The starting design is a nanobody set against YtxJ, a bacillithiol system redox-active protein from a Rhodothermaceae bacterium. Every structure and binding effect described here is a prediction from computation, and none has been measured.

Target sequence: MSYRSIDSTDGLQDALDQSQSEPIVLFKHSNTCDLSAMARQEMVTIDIPVFELVVQTARPLSNHIEAHFGIRHESPQVILLSEGKAIFNASHRGVTADNIHSAVSPLLAS

Starting nanobody: QVQLQESGGGLVQPGGSLRLSCSASGSISNFYIMGWYRQALGKQRELVANINIRGRTNYIDSVKGRFTISRDNAKNMVYLQMNSLKPEDTAVYFCNARPLRVYKSEPSGDYWGQGTQVTVSS

Co-folded model of the target and the binder:
């Protein structure tokens, strides 16, 4: 389990690499928004590895993530990665530990 | 509740082979990651290899090309085929199993076996 900040495509590559072995969460948030603060309180309660970025200080990375996965940027936003692919995303009040829990359950059906 | 049982350790000459097996029994049947760690005398336990439920493997550099990890999800088994063994591979080998835990408030997920001795001696 880990919770780390990223601000570069190298950091994103680390997240993609780790997603080959276990599911991971990309978490975009704003450091000036109450809704993002609530989302962050949810994200610190999960044991799935979290790679967080603060949109205000990592704008180029945030734009790159939108382009790479084809998922429209929102803040706060989570994107669940498995095997290098986005398998779930949610934004705003949908950024919850329970939604992450529901999204990972299919990975156990192998 | 969950028990891991290793087998297949022993004494072997350099260049030889051993196959370790680990069975998991109890209330959890689908561990997301299973793997092998080893602890040489006087050293800290280190990862050797792991494999996730979908078959993705990871190895430390010193064993790549010599060791192969595999698993049988139906039997809840994980295996380590160890070829071209070297004296530096001498250690107690521990099976490890990790369920996928989402909430930090859930019980800790790692389970460990008792260990099996592997000795590579000339």
């Amino acid at each position: 389990m880990s919770y780390r900040s990223i601000d570069s495509t190298d950091g994103l590559q680390d997240a993609l690499d780790q997603s080959q072995s276990e599911p991971i969460v990309l978490f975009k948030h704003s450091n000036t928004c109450d809704l993002s603060a609530m989302a962050r309180q949810e994200m610190v309660t999960i044991d799935i590895p979290v790679f967080e970025l603060v949109v205000q200080t990592a704008r180029p990375l945030s734009n790159h993530i939108e382009a790479h996965f084809g998922i429209r940027h929102e803040s706060p936003q989570v994107i669940l990665l498995s095997e290098g692919k986005a398998i779930f995303n949610a934004s705003h009040r949908g950024v919850t530990a329970d939604n992450i829990h529901s999204a990972v359950s299919p990975l156990l059906a192998s | 509740q969950v028990q891991l049982q290793e087998s297949g350790g022993g004494l072997v000459q350099p260049g030889g082979s051993l196959r370790l097996s680990c069975s998991a029994s109890g209330s959890i049947s689908n561990f997301y990651i299973m793997g092998w760690y080893r602890q040489a005398l006087g050293k800290q336990r280190e990862l050797v290899a792991n494999i996730n439920i979908r078959g993705r493997t990871n190895y430390i550099d010193s064993v790549k090309g010599r060791f192969t990890i595999s698993r049988d999800n139906a039997k809840n088994m994980v295996y380590l085929q160890m070829n071209s063994l070297k004296p530096e591979d001498t250690a107690v080998y521990f099976c490890n199993a990790r369920p996928l835990r989402v909430y930090k408030s859930e019980p800790s997920g790692d389970y460990w076996g008792q260990g099996t001795q592997v000795t590579v001696s000339s």

Residues are numbered sequentially along each chain, without an antibody numbering scheme. The nanobody's CDR3 lies along the target's V44 to I48 stretch and against the helix carrying A97, H101, V104 and L108. CDR1 touches target E22 and P23, while CDR2 meets target Q20, S21 and E83. Each trial makes replacements in the baseline, the best design so far, and is compared with it.

## Trial 1

What happens with N30->I in CDR1 and V102->Q in CDR3?

The variant is predicted to bind far worse. In the baseline, N30 only grazes target L108, but V102 rests against target I48 and H101 and forms a backbone hydrogen bond with D47. The variant has no reliable pose, so its contacts are unknown. A longer, polar glutamine may fit poorly beside I48, though either replacement could be responsible.

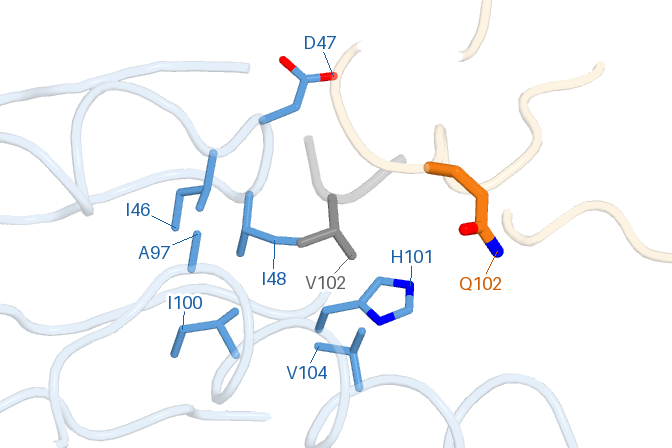
V102->Q is overlaid on the baseline pose near target D47, I48 and H101, with the old side chain gray, the new one orange and target residues blue. The close-ups each come from a single predicted structure, whose polar contacts are dashed; the text follows the consensus of the predictions, so the two can differ.

## Trial 2

How does CDR3 respond to L100->W with R101->D?

Computed binding goes down sharply. Baseline L100 sits among the target's nonpolar P23, I48, V104 and L108, and R101 forms a salt bridge with target D47. No dependable pose emerges for the variant. Tryptophan may overfill the leucine's space, and aspartate would bring a negative charge toward another.

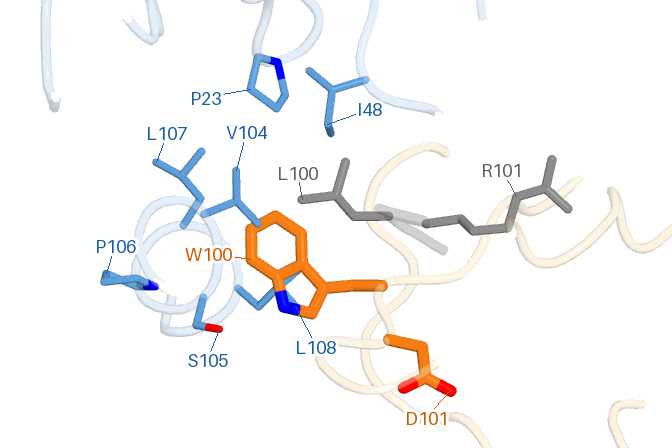
L100->W and R101->D are overlaid on the baseline pose, with target P23, I48, V104 and L108.

## Trial 3

What follows from Y32->K in CDR1 and V102->G in CDR3?

The pair is predicted to be strongly deleterious, and the variant's position is uncertain. Baseline Y32 lies against target E22 and P23. Lysine could complement the glutamate's charge but lacks a flat ring to cover the proline. Glycine removes the side chain that meets target I48 and H101, and may also loosen the loop.

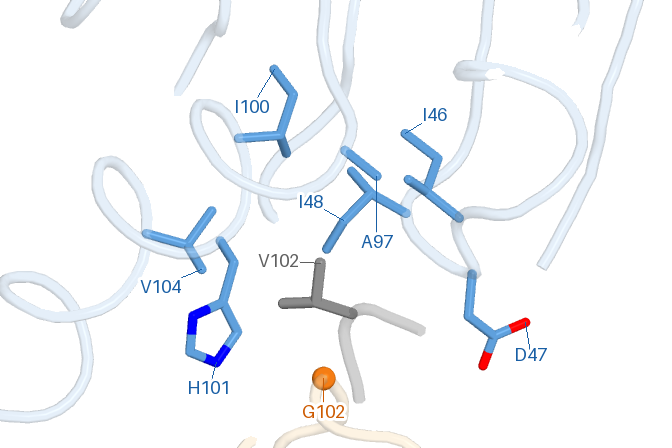
V102->G is overlaid on the baseline pose beside target D47, I48 and H101.

## Trial 4

What is the effect of N58->D in CDR2 with L100->Y in CDR3?

These replacements are predicted to diminish binding greatly. N58 hydrogen-bonds to target S21 in the baseline, and aspartate could accept such a bond but not donate one. Tyrosine brings a rigid ring and a hydroxyl to the nonpolar patch around target I48. Without a trustworthy pose, both remain only possible explanations.

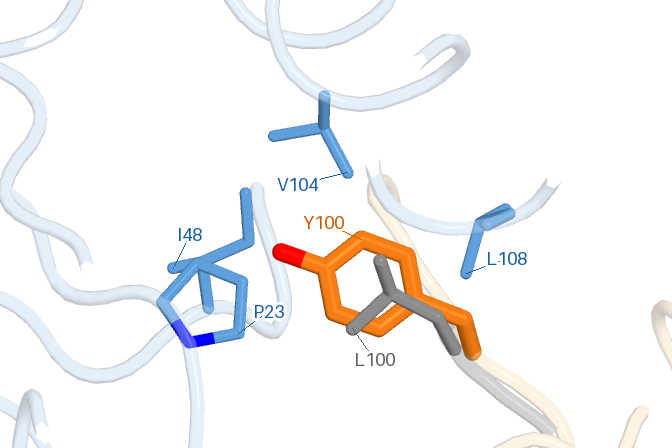
L100->Y is shown with target P23, I48, V104 and L108.

## Trial 5

How does CDR2 fare with N52->T and R54->T?

Computed binding goes down steeply, and the variant cannot be placed with confidence. Baseline N52 hydrogen-bonds to the backbone of target S21, and R54 forms a salt bridge with target E83. Threonine is uncharged and branches close to the backbone, so it may lack the reach for either role.

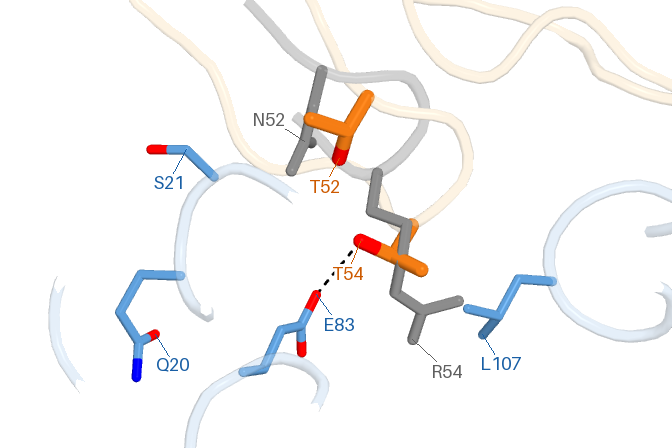
N52->T and R54->T appear with target Q20, S21, E83 and L107.

## Trial 6

What comes of Y32->H in CDR1 together with L100->P in CDR3?

This design is predicted to bind much worse, with no settled pose. Histidine offers target E22 and P23 a smaller, more polar ring than tyrosine does. Proline cannot extend into the target's nonpolar patch as leucine does, and it restricts the backbone just ahead of the other CDR3 contacts. Either could account for the loss.

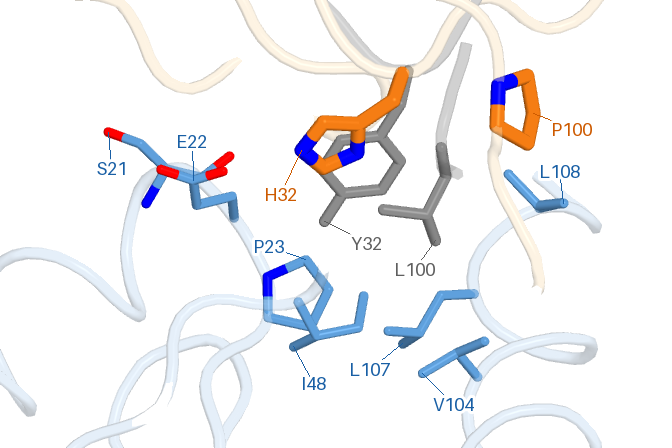
Y32->H and L100->P are overlaid on the baseline pose near target E22, P23, I48 and L108.

## Trial 7

Where do N30->I in CDR1 and K104->W in CDR3 lead?

Together they are predicted to be highly deleterious. Baseline K104 runs along target M1, T45, I46 and D47, hydrogen-bonds to the backbone of V44, and pairs its own backbone with that of T45. No clear pose is found for the variant. A bulky, neutral ring seems a likelier problem than a change at the peripheral N30, but this trial cannot separate them.

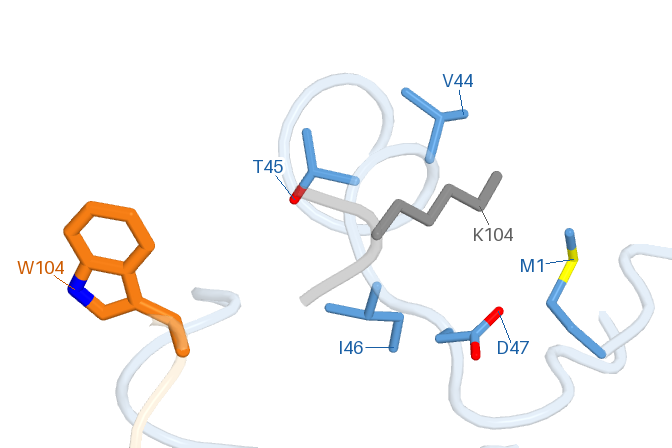
K104->W is overlaid on the baseline pose alongside target M1 and V44 to D47.

## Trial 8

What do Y32->V in CDR1 and R56->G in CDR2 do?

They are predicted to diminish binding severely. In the baseline, Y32 covers target E22 and P23, and R56 leans on target Q20. Both replacements shorten a side chain facing this part of the target, which plausibly leaves too little surface in contact, although the variant's pose is too uncertain to show it.

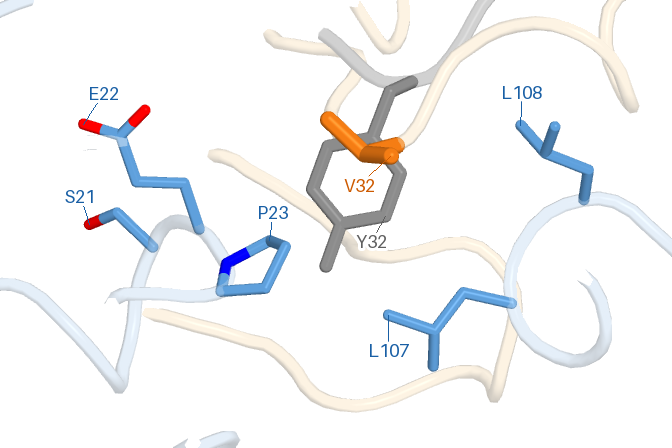
Y32->V is drawn with target S21, E22, P23 and L108.

## Trial 9

What does K104->Y do on its own in CDR3?

Computed binding goes down a long way, and no reliable pose remains. With only one replacement, the loss belongs to this position. Tyrosine, like tryptophan earlier, lacks the slim, flexible chain and positive tip that lysine lays along target V44 to D47. Shape, charge or both may matter.

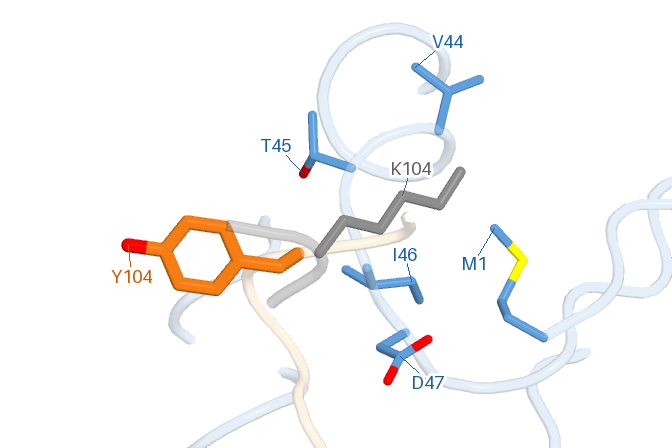
K104->Y is shown beside target M1 and V44 to D47.

## Trial 10

What results from L100->P and Y103->I in CDR3?

The variant is predicted to bind far worse and has no well-defined pose. Baseline Y103 rests on target A97 and H101 and hydrogen-bonds to D98. Isoleucine has no side-chain group to make that bond. However, the proline also appears in the unfavorable trial 6, so the cost of replacing Y103 is unresolved.

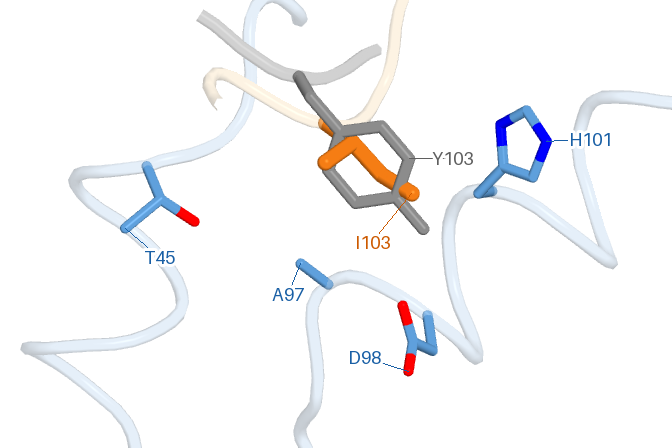
Y103->I is shown with target A97, D98 and H101.

## Trial 11

How do Y32->F in CDR1 and L100->I in CDR3 compare with the baseline?

They are predicted to be strongly deleterious, despite being chemically modest. Phenylalanine keeps the ring that meets target E22 and P23, losing only the hydroxyl. Isoleucine remains nonpolar but moves the branch point of the side chain facing target I48 and V104. The baseline contacts do not readily explain so large a loss, and the variant yields no dependable pose.

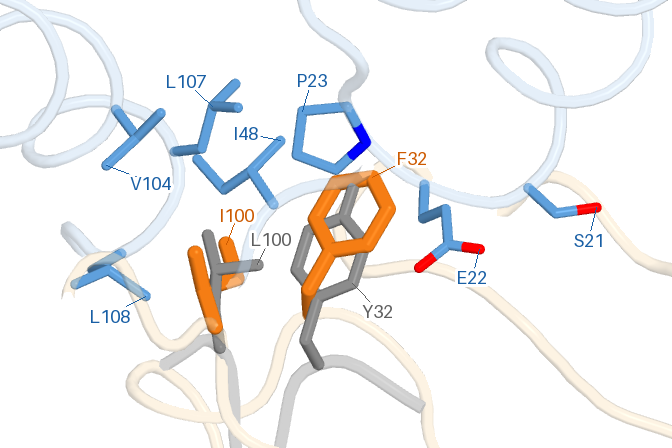
Y32->F and L100->I appear with target E22, P23, I48, V104 and L108.

## Trial 12

What is the outcome of Y32->L in CDR1 with K104->N in CDR3?

Computed binding goes down heavily, again without a convincing pose. Leucine gives up the ring against target E22 and P23. Asparagine can hydrogen-bond, but it is neutral and may be too short to reach the backbone of target V44. Taken with the aromatic replacements of K104, this suggests that bulk is not the only concern there.

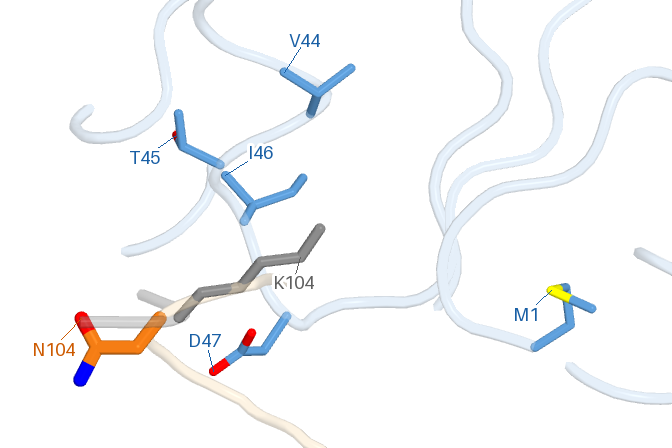
K104->N is drawn next to target M1 and V44 to D47.

## Trial 13

What happens with I33->F in CDR1 and R56->Y in CDR2?

The pair is predicted to boost binding greatly, and this design becomes the baseline. Where I33 only brushes target S21 and E22, F33 packs against both. Y56 keeps the arginine's contact with target Q20 and adds S21. Elsewhere, nanobody I53 now meets target S110, and V102 reaches target V104. Broad rings probably cover the Q20 to E22 stretch more fully, though the credit cannot be divided between them.

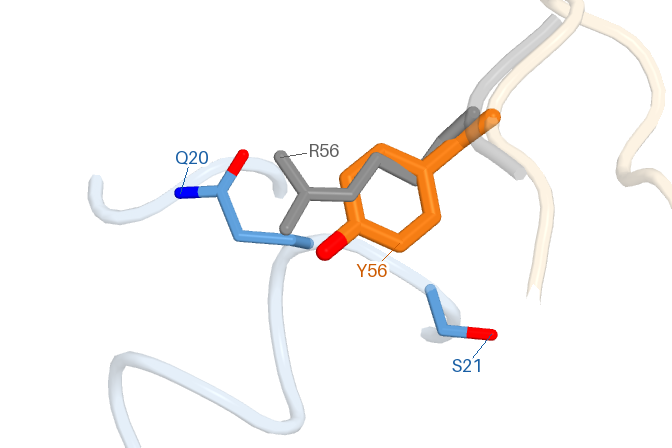
R56->Y is shown with target Q20 and S21.

## Trial 14

What does Y56->T alone do in CDR2?

It is predicted to bind worse, so Y56 stays. Threonine still touches target Q20 and gains a hydrogen bond to its backbone, but loses contact with S21. Nanobody F33 also loses its packing on that serine, and N58 its hydrogen bond to it. The tyrosine ring appears to support several contacts around S21 that the new bond does not make up for.

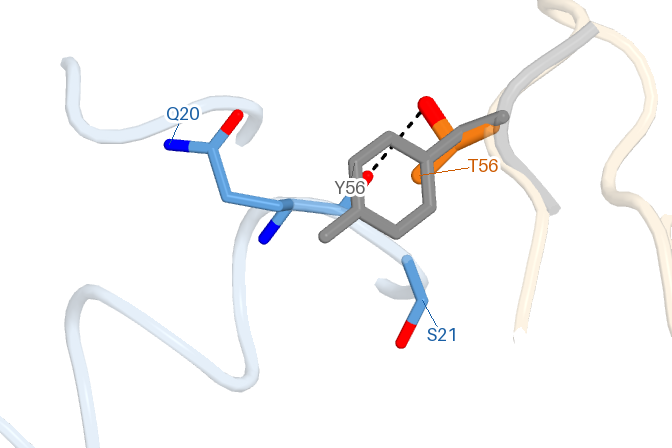
Y56->T is shown with target Q20 and S21.

## Trial 15

How does the design fare with T57->A and N58->E in CDR2?

Computed binding goes up, and both replacements join the baseline. Neither T57 nor A57 has lasting contact with the target, and E58 hydrogen-bonds to target S21 just as N58 does. Nanobody F33 loses contact with target S21, and I53 with target S110, so the contacts do not explain the gain. A negative charge is evidently tolerated at position 58 here, which casts some suspicion on L100->Y in trial 4.

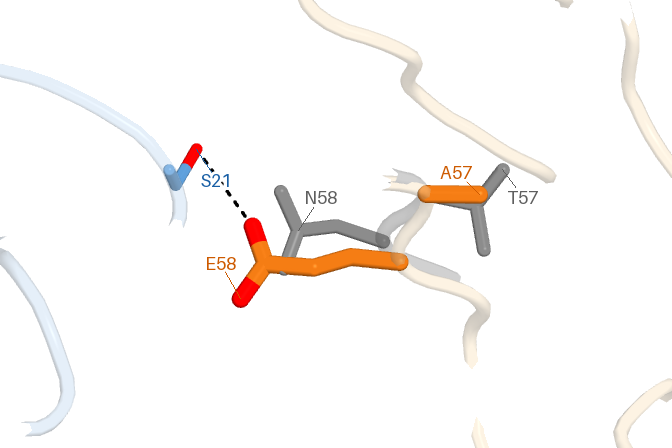
T57->A and N58->E are drawn with target S21.

## Trial 16

What follows from L100->Y and R101->N in CDR3?

This variant is predicted to bind much worse, and the baseline stands. There, L100 contacts target P23, I48 and L108, while R101 pairs with target D47. The variant's pose is unreliable, but tyrosine may crowd the nonpolar patch, and neutral asparagine cannot form the salt bridge.

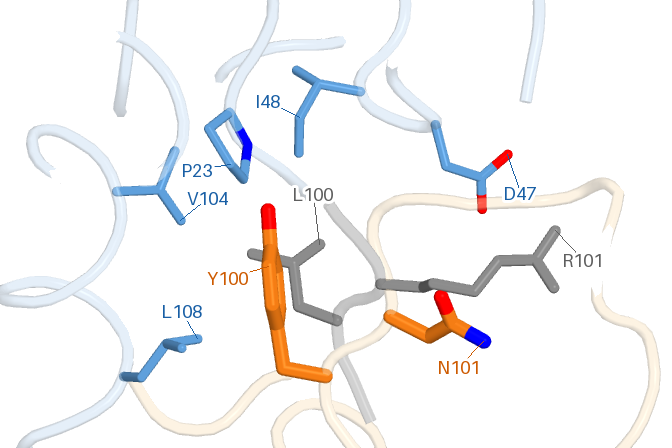
L100->Y and R101->N are overlaid on the baseline pose near target P23, D47, I48 and L108.

## Trial 17

What is the effect of P99->R alone in CDR3?

The replacement is predicted to be beneficial and is kept. Neither proline nor arginine makes a persistent target contact, and the gains appear in CDR1. Nanobody S29 forms a backbone hydrogen bond with target S110, while Y32 hydrogen-bonds to the backbone of target S21 and packs against L108. The effect seems indirect, perhaps because removing the proline lets the loops settle differently.

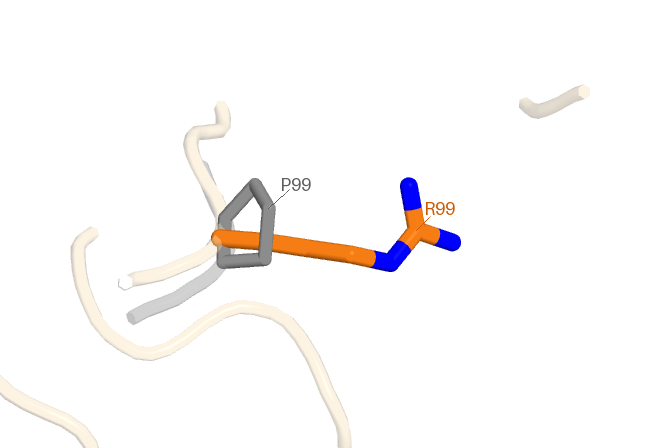
P99->R is shown with no target residue close enough to be drawn.

## What the predictions favor

The best design overall carries I33->F, R56->Y, T57->A, N58->E and P99->R. It is predicted to bind far better than the start, with a confidently modelled interface.

Final nanobody: QVQLQESGGGLVQPGGSLRLSCSASGSISNFYFMGWYRQALGKQRELVANINIRGYAEYIDSVKGRFTISRDNAKNMVYLQMNSLKPEDTAVYFCNARRLRVYKSEPSGDYWGQGTQVTVSS

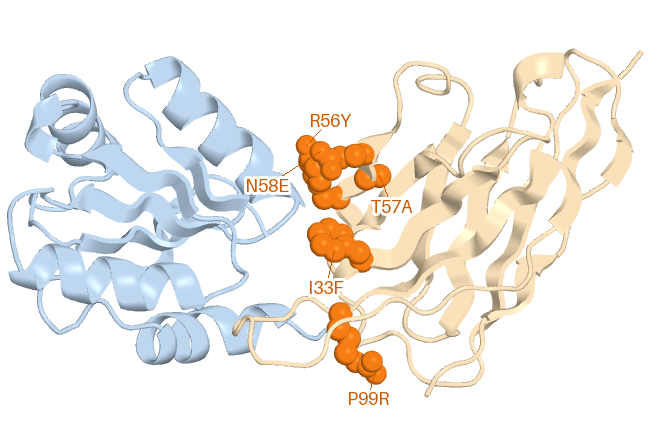
The whole final complex shows the target in pale blue and the nanobody in pale orange, with side chains that differ from the start as orange spheres.

The predictions favor keeping CDR3 positions 100 to 104 intact. Leucine at 100 and valine at 102 supply compact nonpolar side chains around target I48. Arginine at 101 complements target D47, tyrosine at 103 spans target A97, D98 and H101, and lysine at 104 follows target V44 to D47. Every variant altering this segment is predicted to bind far worse, although only K104->Y is tested alone.

Around target Q20 to E22, the predictions favor aromatic rings at nanobody positions 32, 33 and 56, with hydrogen-bonding side chains such as N52 and E58. The target's tail adds support in the final model: R54 bonds to the backbone of target L107 in place of its starting salt bridge, I53 rests on target A109 and S110, and S29 and framework N73 bond to S110. Position 99 favors arginine over proline without needing a steady contact.

The changes to avoid are a ring in place of K104 and a small side chain in place of Y56. On the weaker evidence of paired replacements, the predictions also discourage replacing Y32, reshaping L100 or V102, removing the positive charge at 101, and putting threonine at both 52 and 54.